A minibinder for bacterial uridine phosphorylase

The starting design is a 66-residue minibinder that lays its fourth strand alongside a strand of its target, bacterial uridine phosphorylase. All structures and binding effects here are computed predictions, with no experimental measurements behind them.

Target sequence: MSVIKNKYPILERDTDKLAVIMANSAGEKNLPQKCVFAFLGETIENYASKIHAIKIDEYESIIRRYPVYKTIYKGEKVCFCESPVGAAASVQMLEFLISRGVNEIIACGSAGALLDFDENEVIIPVKALRDEGTSYHYLEPSREIGLNSKAIEAIKKASNKLGLKYVEGKTWSTDGFFRETREMVKYRIEEGCIVVEMECSALAACASFRNSVFGQILFTADTLANLDSYDRRAFGISAHEMVLKLAFEAVTM

Starting design: MLVARLEAPDGRVAELDFMEDLEVDGEYRHLYRLDLPNGNRLHEIASATGSEERAIRAVHDYFLRM

Modelled complex:
């Protein structure tokens, strides 16, 4: 028996790579290996239309379909797509992408600032606090997961090339979007978290389990530390355009 | 290369290092790294036309807000 039992179900897992339902029963490997995995709303569809990208696949959930597009970036094949929000849903789509040939993923999206960062500041998580349930299906219990060093270095090199400042630090990945209480926020800051989002630790755990390279780009959309001086303009382009360009640079680095 | 030690009124200290010159759109820029006490790292890129003192002050002001 390969099941690791525990008093609490969230801490139970099986290390067997095979499940009753697999993400790719057909065995097709039709996607480029390099993927930009975005949490940017309609920005991905708008970008795909702008560059006339070809839709080559789609992830189908019960709720909706998520198209996957292909392009050539600096001479390399890259696929890109919008992900559903949340640890469980985004990991289901990541499993689909990996099953179809992706093995290098750079995700990008917004995060809540826990410190007084500049507006639209680039954050490169090097660790993610596991305050979500999904990662526990993929990785033995621990407080946090480290992100892949190859991916981190690629994002740093891309940031340097584009002249963007950035901060390396720890993100708080949480399922409890409406349970970020004042005292919980204080506690997470004290343990070294600098931003909060909903997916990073789960995506990193899934990618590690599937022997894939995963990195995350975050940008601060607003600040929990200072609400008096919010400003959305940083480079004369939207934060979505900036971080998407950074993701394409990083995944081809 | 250490270029400054920064100290906040609350007693926090950080070290600012010069890392390298970068070429961005045909201009040279200076890459600095600020190591914070909690293990986080700021990477600041300053204009090559700015003095080292201006870069240090900008990073110091940033450090004080954190």
């Amino acid at each position: 028996m390969s099941v690791i039992k525990n008093k609490y179900p969230i801490l139970e897992r099986d290390t067997d790579k095979l499940a009753v339902i697999m993400a790719n029963s057909a065995g097709e490997k039709n996607l480029p290996q390099k993927c930009v995995f975005a949490f940017l709303g309609e920005t991905i569809e708008n970008y795909a239309s702008k560059i006339h990208a070809i839709k080559i696949d789609e992830y189908e959930s019960i709720i909706r379909r998520y198209p996957v597009y292909k392009t050539i970036y600096k001479g390399e094949k890259v696929c890109f797509c919008e992900s559903p929000v949340g640890a469980a849903a985004s990991v289901q789509m990541l499993e689909f992408l990996i099953s179809r040939g992706v093995n290098e993923i750079i995700a990008c999206g917004s995060a809540g600032a826990l410190l007084d960062f500049d507006e639209n500041e680039v954050i490169i998580p090097v660790k993610a606090l596991r305050d979500e349930g999904t990662s526990y299906h993929y990785l033995e219990p621990s407080r946090e997961i480290g992100l892949n060093s190859k991916a981190i270095e690629a994002i740093k090199k891309a940031s340097n090339k584009l002249g963007l400042k950035y901060v390396e630090g720890k993100t708080w990945s949480t399922d409890g979007f409406f349970r970020e209480t004042r005292e919980m926020v204080k506690y997470r800051i004290e343990e070294g978290c600098i931003v909060v989002e909903m997916e990073c630790s789960a995506l990193a755990a899934c990618a590690s389990f599937r022997n894939s390279v995963f990195g995350q780009i975050l940008f601060t959309a607003d600040t929990l530390a200072n609400l008096d001086s919010y400003d959305r303009r940083a480079f004369g382009i939207s934060a979505h355009e900036m971080v998407l360009k950074l993701a394409f640079e990083a995944v081809t680095m | 290369m250490l270029v400054a030690r920064l100290e906040a009124p609350d007693g926090r200290v950080a070290e600012l290092d010069f890392m390298e010159d970068l070429e961005v759109d045909g201009e040279y820029r200076h890459l600095y790294r600020l190591d914070l006490p909690n293990g986080n790292r700021l990477h600041e890129i300053a204009s090559a036309t700015g003095s080292e003192e201006r870069a240090i002050r900008a990073v110091h002001d940033y450090f004080l807000r954190m």

Binder Arg41 and His43 form backbone hydrogen bonds with target Glu168 and Tyr166, and Leu42 between them rests on target Val167. Binder Leu22, Val24 and Ile45 cover target Asn160 and Gly163, while Tyr62, Arg65 and Met66, on and just after the binder's helix, meet the target between Leu115 and Glu121. Throughout, residues numbered above 100 are the target's, and the rest are the binder's.

Step 1 combines Arg41Met and Arg65Ile, and the variant ranks lower than the start. The model cannot place it reliably. Isoleucine cannot reproduce the salt bridge from Arg65 to target Asp118, a plausible cost, although the edit at position 41 may contribute too.

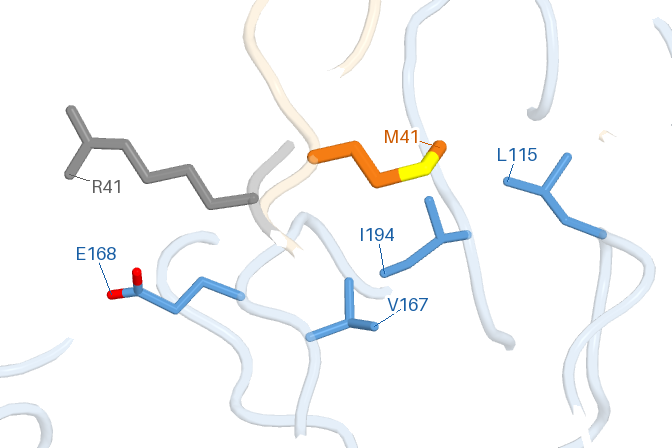
Arg41Met, laid onto the earlier pose, near target Leu115, Val167, Glu168 and Ile194, with the old side chain gray, the new one orange and target residues blue. Only one of the repeated predictions is pictured each time, with dashes for its possible hydrogen bonds; the text follows the consensus of the predictions, so the two can differ.

Step 2, Asn40Ser, brings a large predicted gain and becomes the working design. Asparagine only grazes target Glu168, Gly169, Lys170, Gly192 and Ile194, and serine's contacts are similarly faint. A smaller side chain may fit better beside the paired strands, but the contacts do not explain so large an effect.

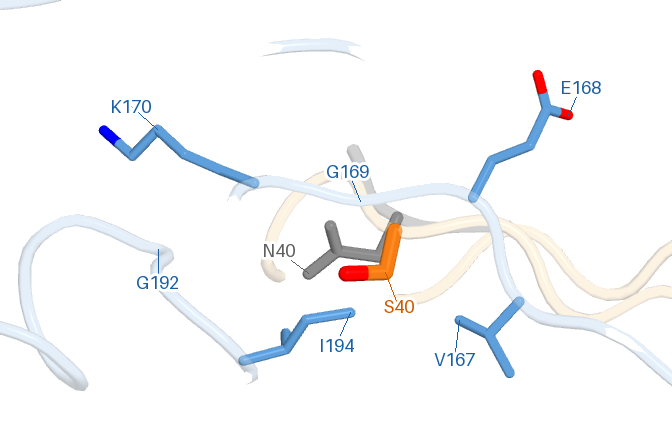
Asn40Ser beside target Val167 to Lys170, Gly192 and Ile194.

With Leu22Phe and Arg65Ser in step 3, the design is far less likely to bind, by the model. Phenylalanine rests on target Asn160 as leucine does, but serine gives up arginine's packing against Asp116 and its salt bridge to Asp118. Elsewhere, Leu31 gains contact with Asn160 and Val24 leaves Gly163. Losing a long, positive side chain beside this acidic loop is the likelier cause.

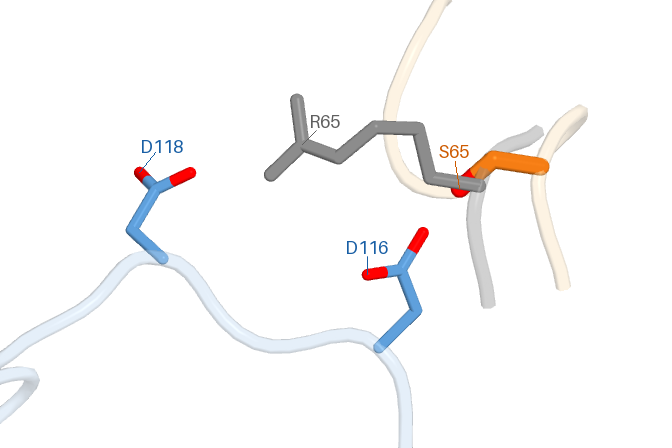
Arg65Ser with target Asp116 and Asp118.

Step 4 introduces Leu31His and Gly50Thr, and the predicted effect is positive, so both are carried forward. Position 31 brushes target Asn160 and Tyr166 before and after, while loop position 50 makes no lasting contact. Nothing in these contacts accounts for the gain.

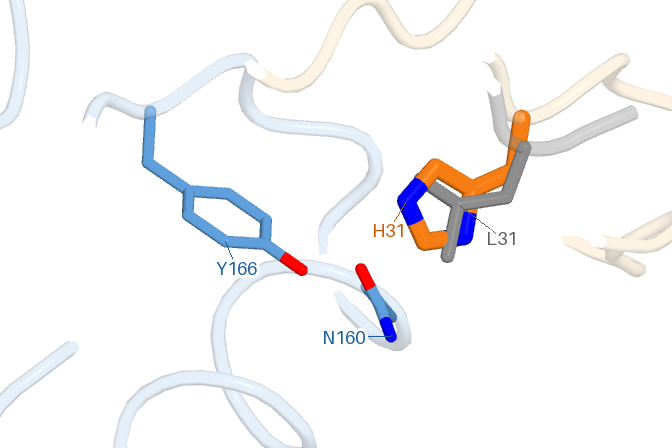
Leu31His near target Asn160 and Tyr166.

His43Met and Ile45Leu, in step 5, give a large predicted loss, with no dependable pose. In the working design, His43 adds side-chain hydrogen bonds to target Tyr166 and Glu168, which methionine is poorly equipped to replace. Leucine may also sit less well than isoleucine against Gly163.

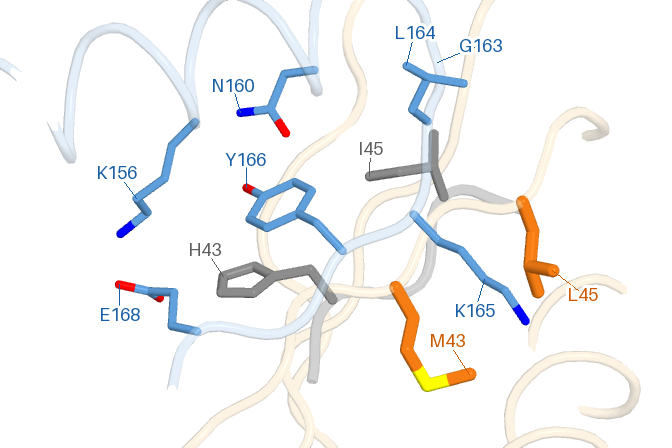
His43Met and Ile45Leu, laid onto the earlier pose, near target Gly163, Tyr166 and Glu168.

Step 6 pairs Ser40Lys with Arg65Tyr and ranks far lower. Again the binder's placement is uncertain. Lysine may crowd the space serine occupies, and tyrosine lacks the charge with which Arg65, in the working design, pairs with both target Asp116 and Asp118.

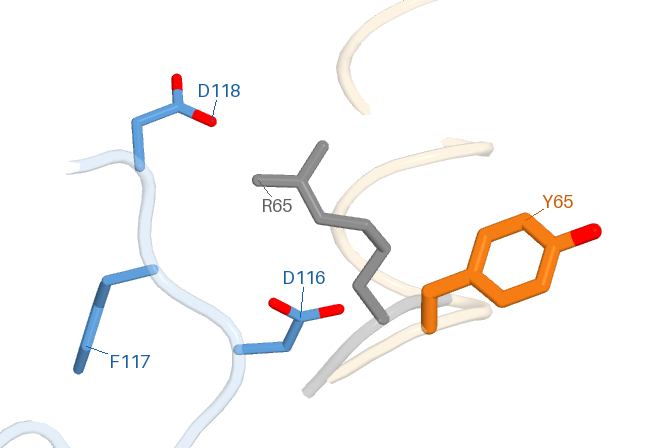
Arg65Tyr, laid onto the earlier pose, with target Asp116, Phe117 and Asp118.

In step 7, Glu44Asp and Ala46Val yield a predicted gain and join the working design. Either acid at position 44 only skims target Lys165, and position 46 has no steady partner. New packing appears elsewhere, from Leu42 to Lys165, Ile45 to Asn160 and Met66 to Asp116, while Tyr62 loses Asp118. Valine suits strands and might steady this one, but its effect is not isolated.

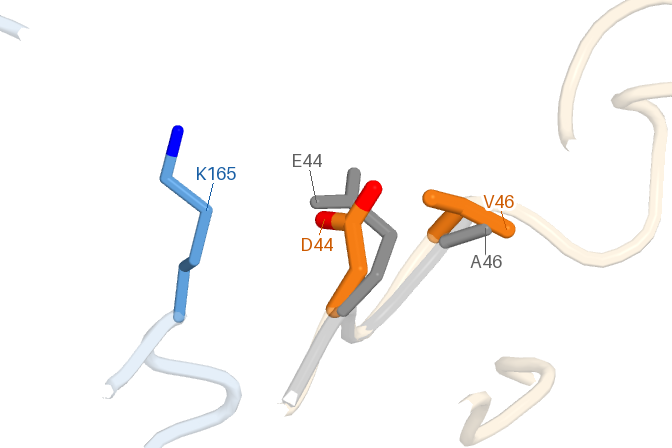
Glu44Asp and Ala46Val with target Lys165.

Step 8 makes His43Tyr alone, and the predicted effect is negative. Tyrosine keeps the backbone pairing and the hydrogen bond to target Glu168, and also reaches Lys156. However, the side-chain hydrogen bond to Tyr166 disappears, as does packing from Arg41 to Glu168 and Ile45 to Asn160. The bigger ring may disturb more than its new contact repays.

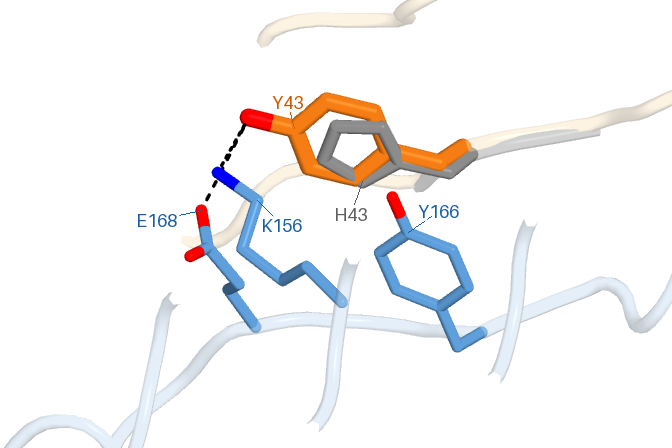
His43Tyr among target Lys156, Tyr166 and Glu168.

Val24Trp and Arg65Asn leave the step 9 variant less likely to bind, by the model. Tryptophan lies against target Lys161 rather than Gly163, and Arg29 and Ile45 pick up contacts nearby. Asparagine scarcely reaches Asp116, both salt bridges vanish, and Met66 loses Leu115 and Asp116. Losses at the acidic loop seem to outweigh the additions.

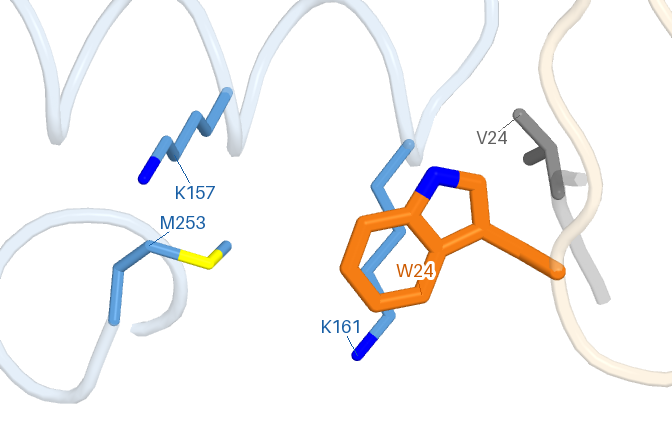
Val24Trp, with the old binder laid onto the new pose, near target Lys157, Lys161 and Met253.

Step 10 applies Ser40Asn and Arg65Ser, for a large predicted loss. Position 40 remains in faint contact but reverses the favorable edit of step 2, while Ser65 forfeits the salt bridges and the hydrogen bond to the backbone of target Asp116. Met66 also loses Asp116, and Arg41 comes close to Lys156, another positive charge. Both edits probably contribute.

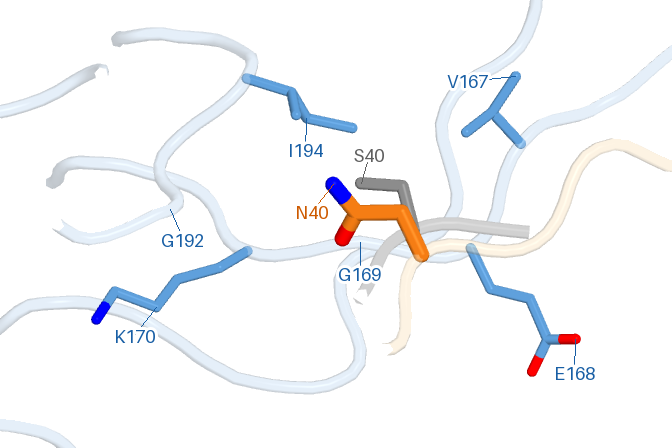
Ser40Asn beside target Val167 to Lys170, Gly192 and Ile194.

His43Ile, the only edit in step 11, ranks far lower. No reliable pose emerges, so the new contacts are unknown. Isoleucine has neither a flat ring to lay against target Tyr166 nor a polar group for Glu168, which suggests that a strand-friendly residue is not enough here.

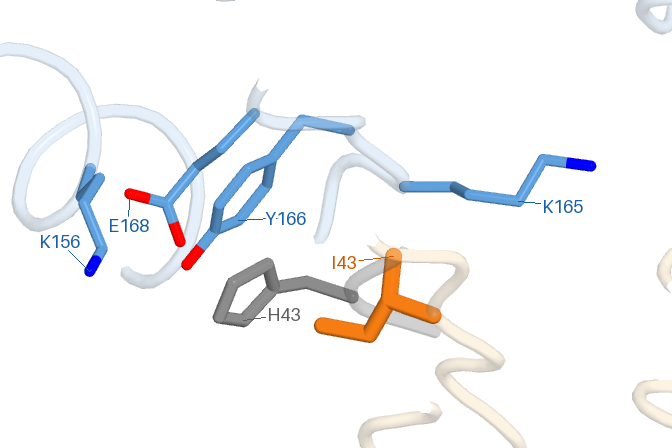
His43Ile, laid onto the earlier pose, near target Lys156, Lys165, Tyr166 and Glu168.

For Arg41Asn and Asp44Tyr in step 12, the predicted effect is strongly negative. Asn41 retains the backbone hydrogen bond to target Glu168, but neither it nor His43 now packs against that residue. Tyr44 settles on Lys165 as Leu42 loses it, and Tyr62 regains Asp118. Removing a positive charge near Glu168 and a negative one near Lys165 may spoil the charge match between the strands.

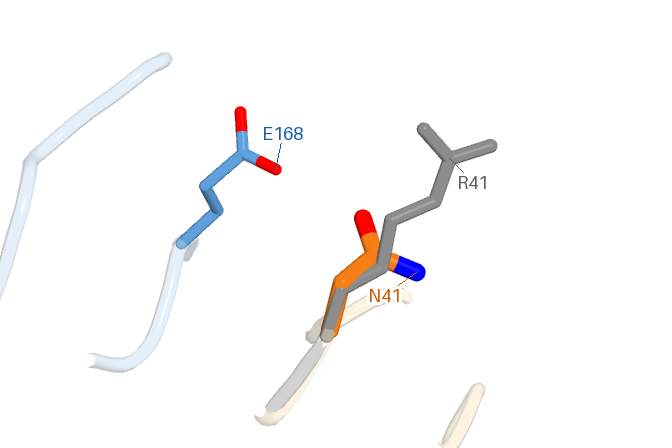
Arg41Asn with target Glu168.

Step 13 brings Leu42Val and Val59Ala, and the design is more likely to bind, by the model, so both stay. Val42 still rests on target Val167 but no longer on Lys165, which Tyr62 now contacts. Arg41 and His43 lose their packing against Glu168, and helix position 59 has no steady target contact either way. Smaller side chains might let strand and helix settle differently, though the contacts offer no clear explanation.

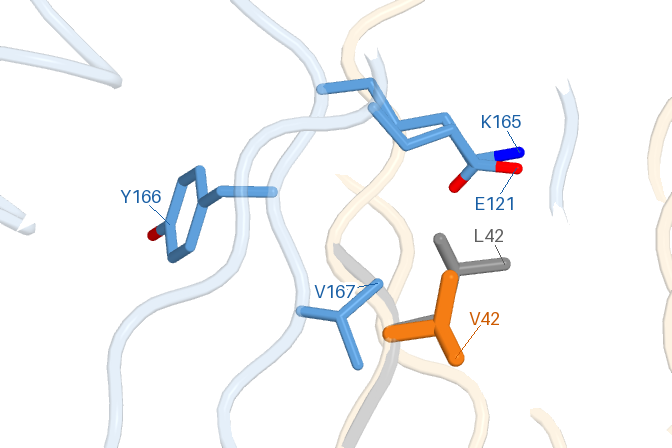
Leu42Val near target Glu121, Lys165, Tyr166 and Val167.

In step 14, His43Gln produces a predicted loss. Glutamine preserves the backbone pairing, the packing against target Tyr166 and the hydrogen bond to Glu168. Like tyrosine, it misses histidine's side-chain hydrogen bond to Tyr166, which may be why both fall short.

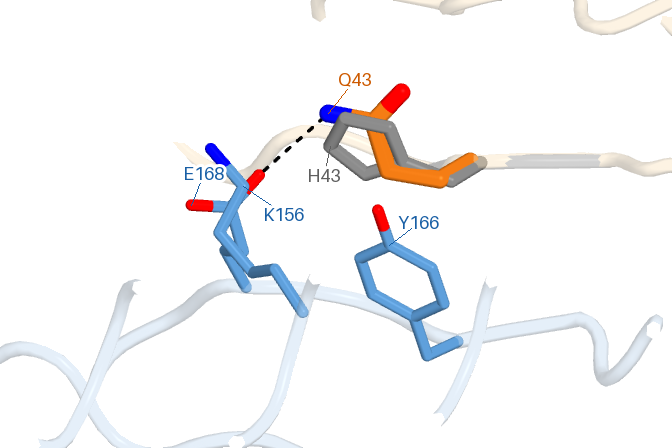
His43Gln among target Lys156, Tyr166 and Glu168.

Step 15 joins Val42Trp to His43Tyr and ranks far lower, with no trustworthy placement on the target. His43Tyr alone costs less in step 8, so tryptophan may be too bulky against target Val167, although the working design differs between the two steps.

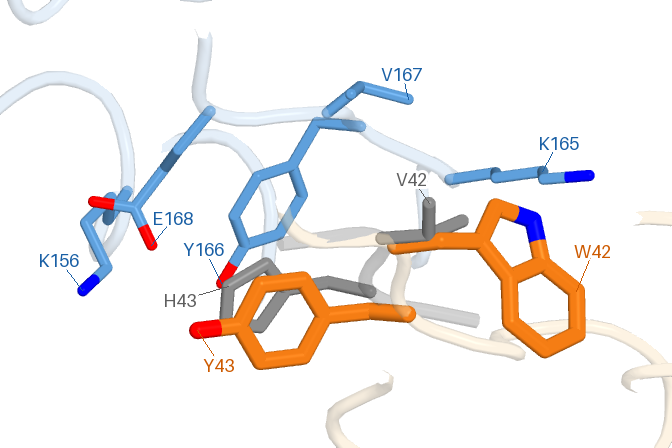
Val42Trp and His43Tyr, laid onto the earlier pose, near target Lys156 and Lys165 to Glu168.

The best design overall comes from step 13 and ranks far higher than the start, with a confidently predicted interface. It carries Leu31His, Asn40Ser, Leu42Val, Glu44Asp, Ala46Val, Gly50Thr and Val59Ala.

Final design: MLVARLEAPDGRVAELDFMEDLEVDGEYRHHYRLDLPNGSRVHDIVSATTSEERAIRAAHDYFLRM

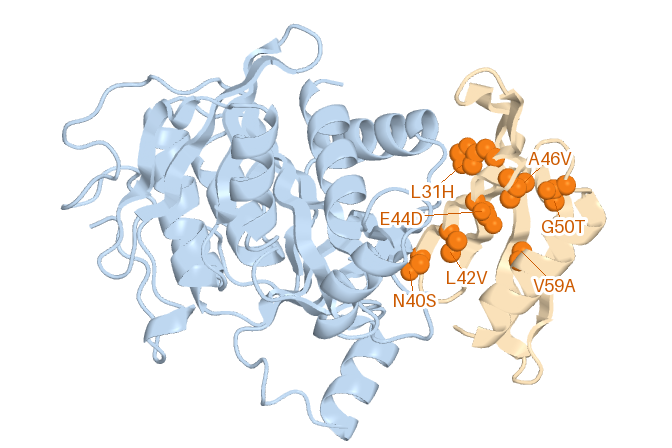
The final complex, with the target pale blue, the binder pale orange and side chains that differ from the start as orange spheres.

Against this target, the predictions favor a binder strand that pairs through positions 41 and 43 with target Glu168 and Tyr166. Histidine is preferred at 43, apparently for combining packing with hydrogen bonds to both residues. The polar replacements rank lower, and variants with methionine or isoleucine far lower. Serine is favored at 40, and a modest hydrophobic side chain at 42 suits target Val167. Arginine at 41 and an acid at 44 look worth keeping, on evidence from paired edits.

Beyond that pairing, the predictions favor arginine at 65 facing target Asp116 and Asp118: every variant replacing it ranks lower, though each carries a second edit. Binder Tyr62 and Met66 pack beside it, while Leu22, Val24 and Ile45 cover target Asn160 and Gly163. The predictions argue against losing the charge at 65 or the histidine at 43, and against enlarging positions 40 and 42.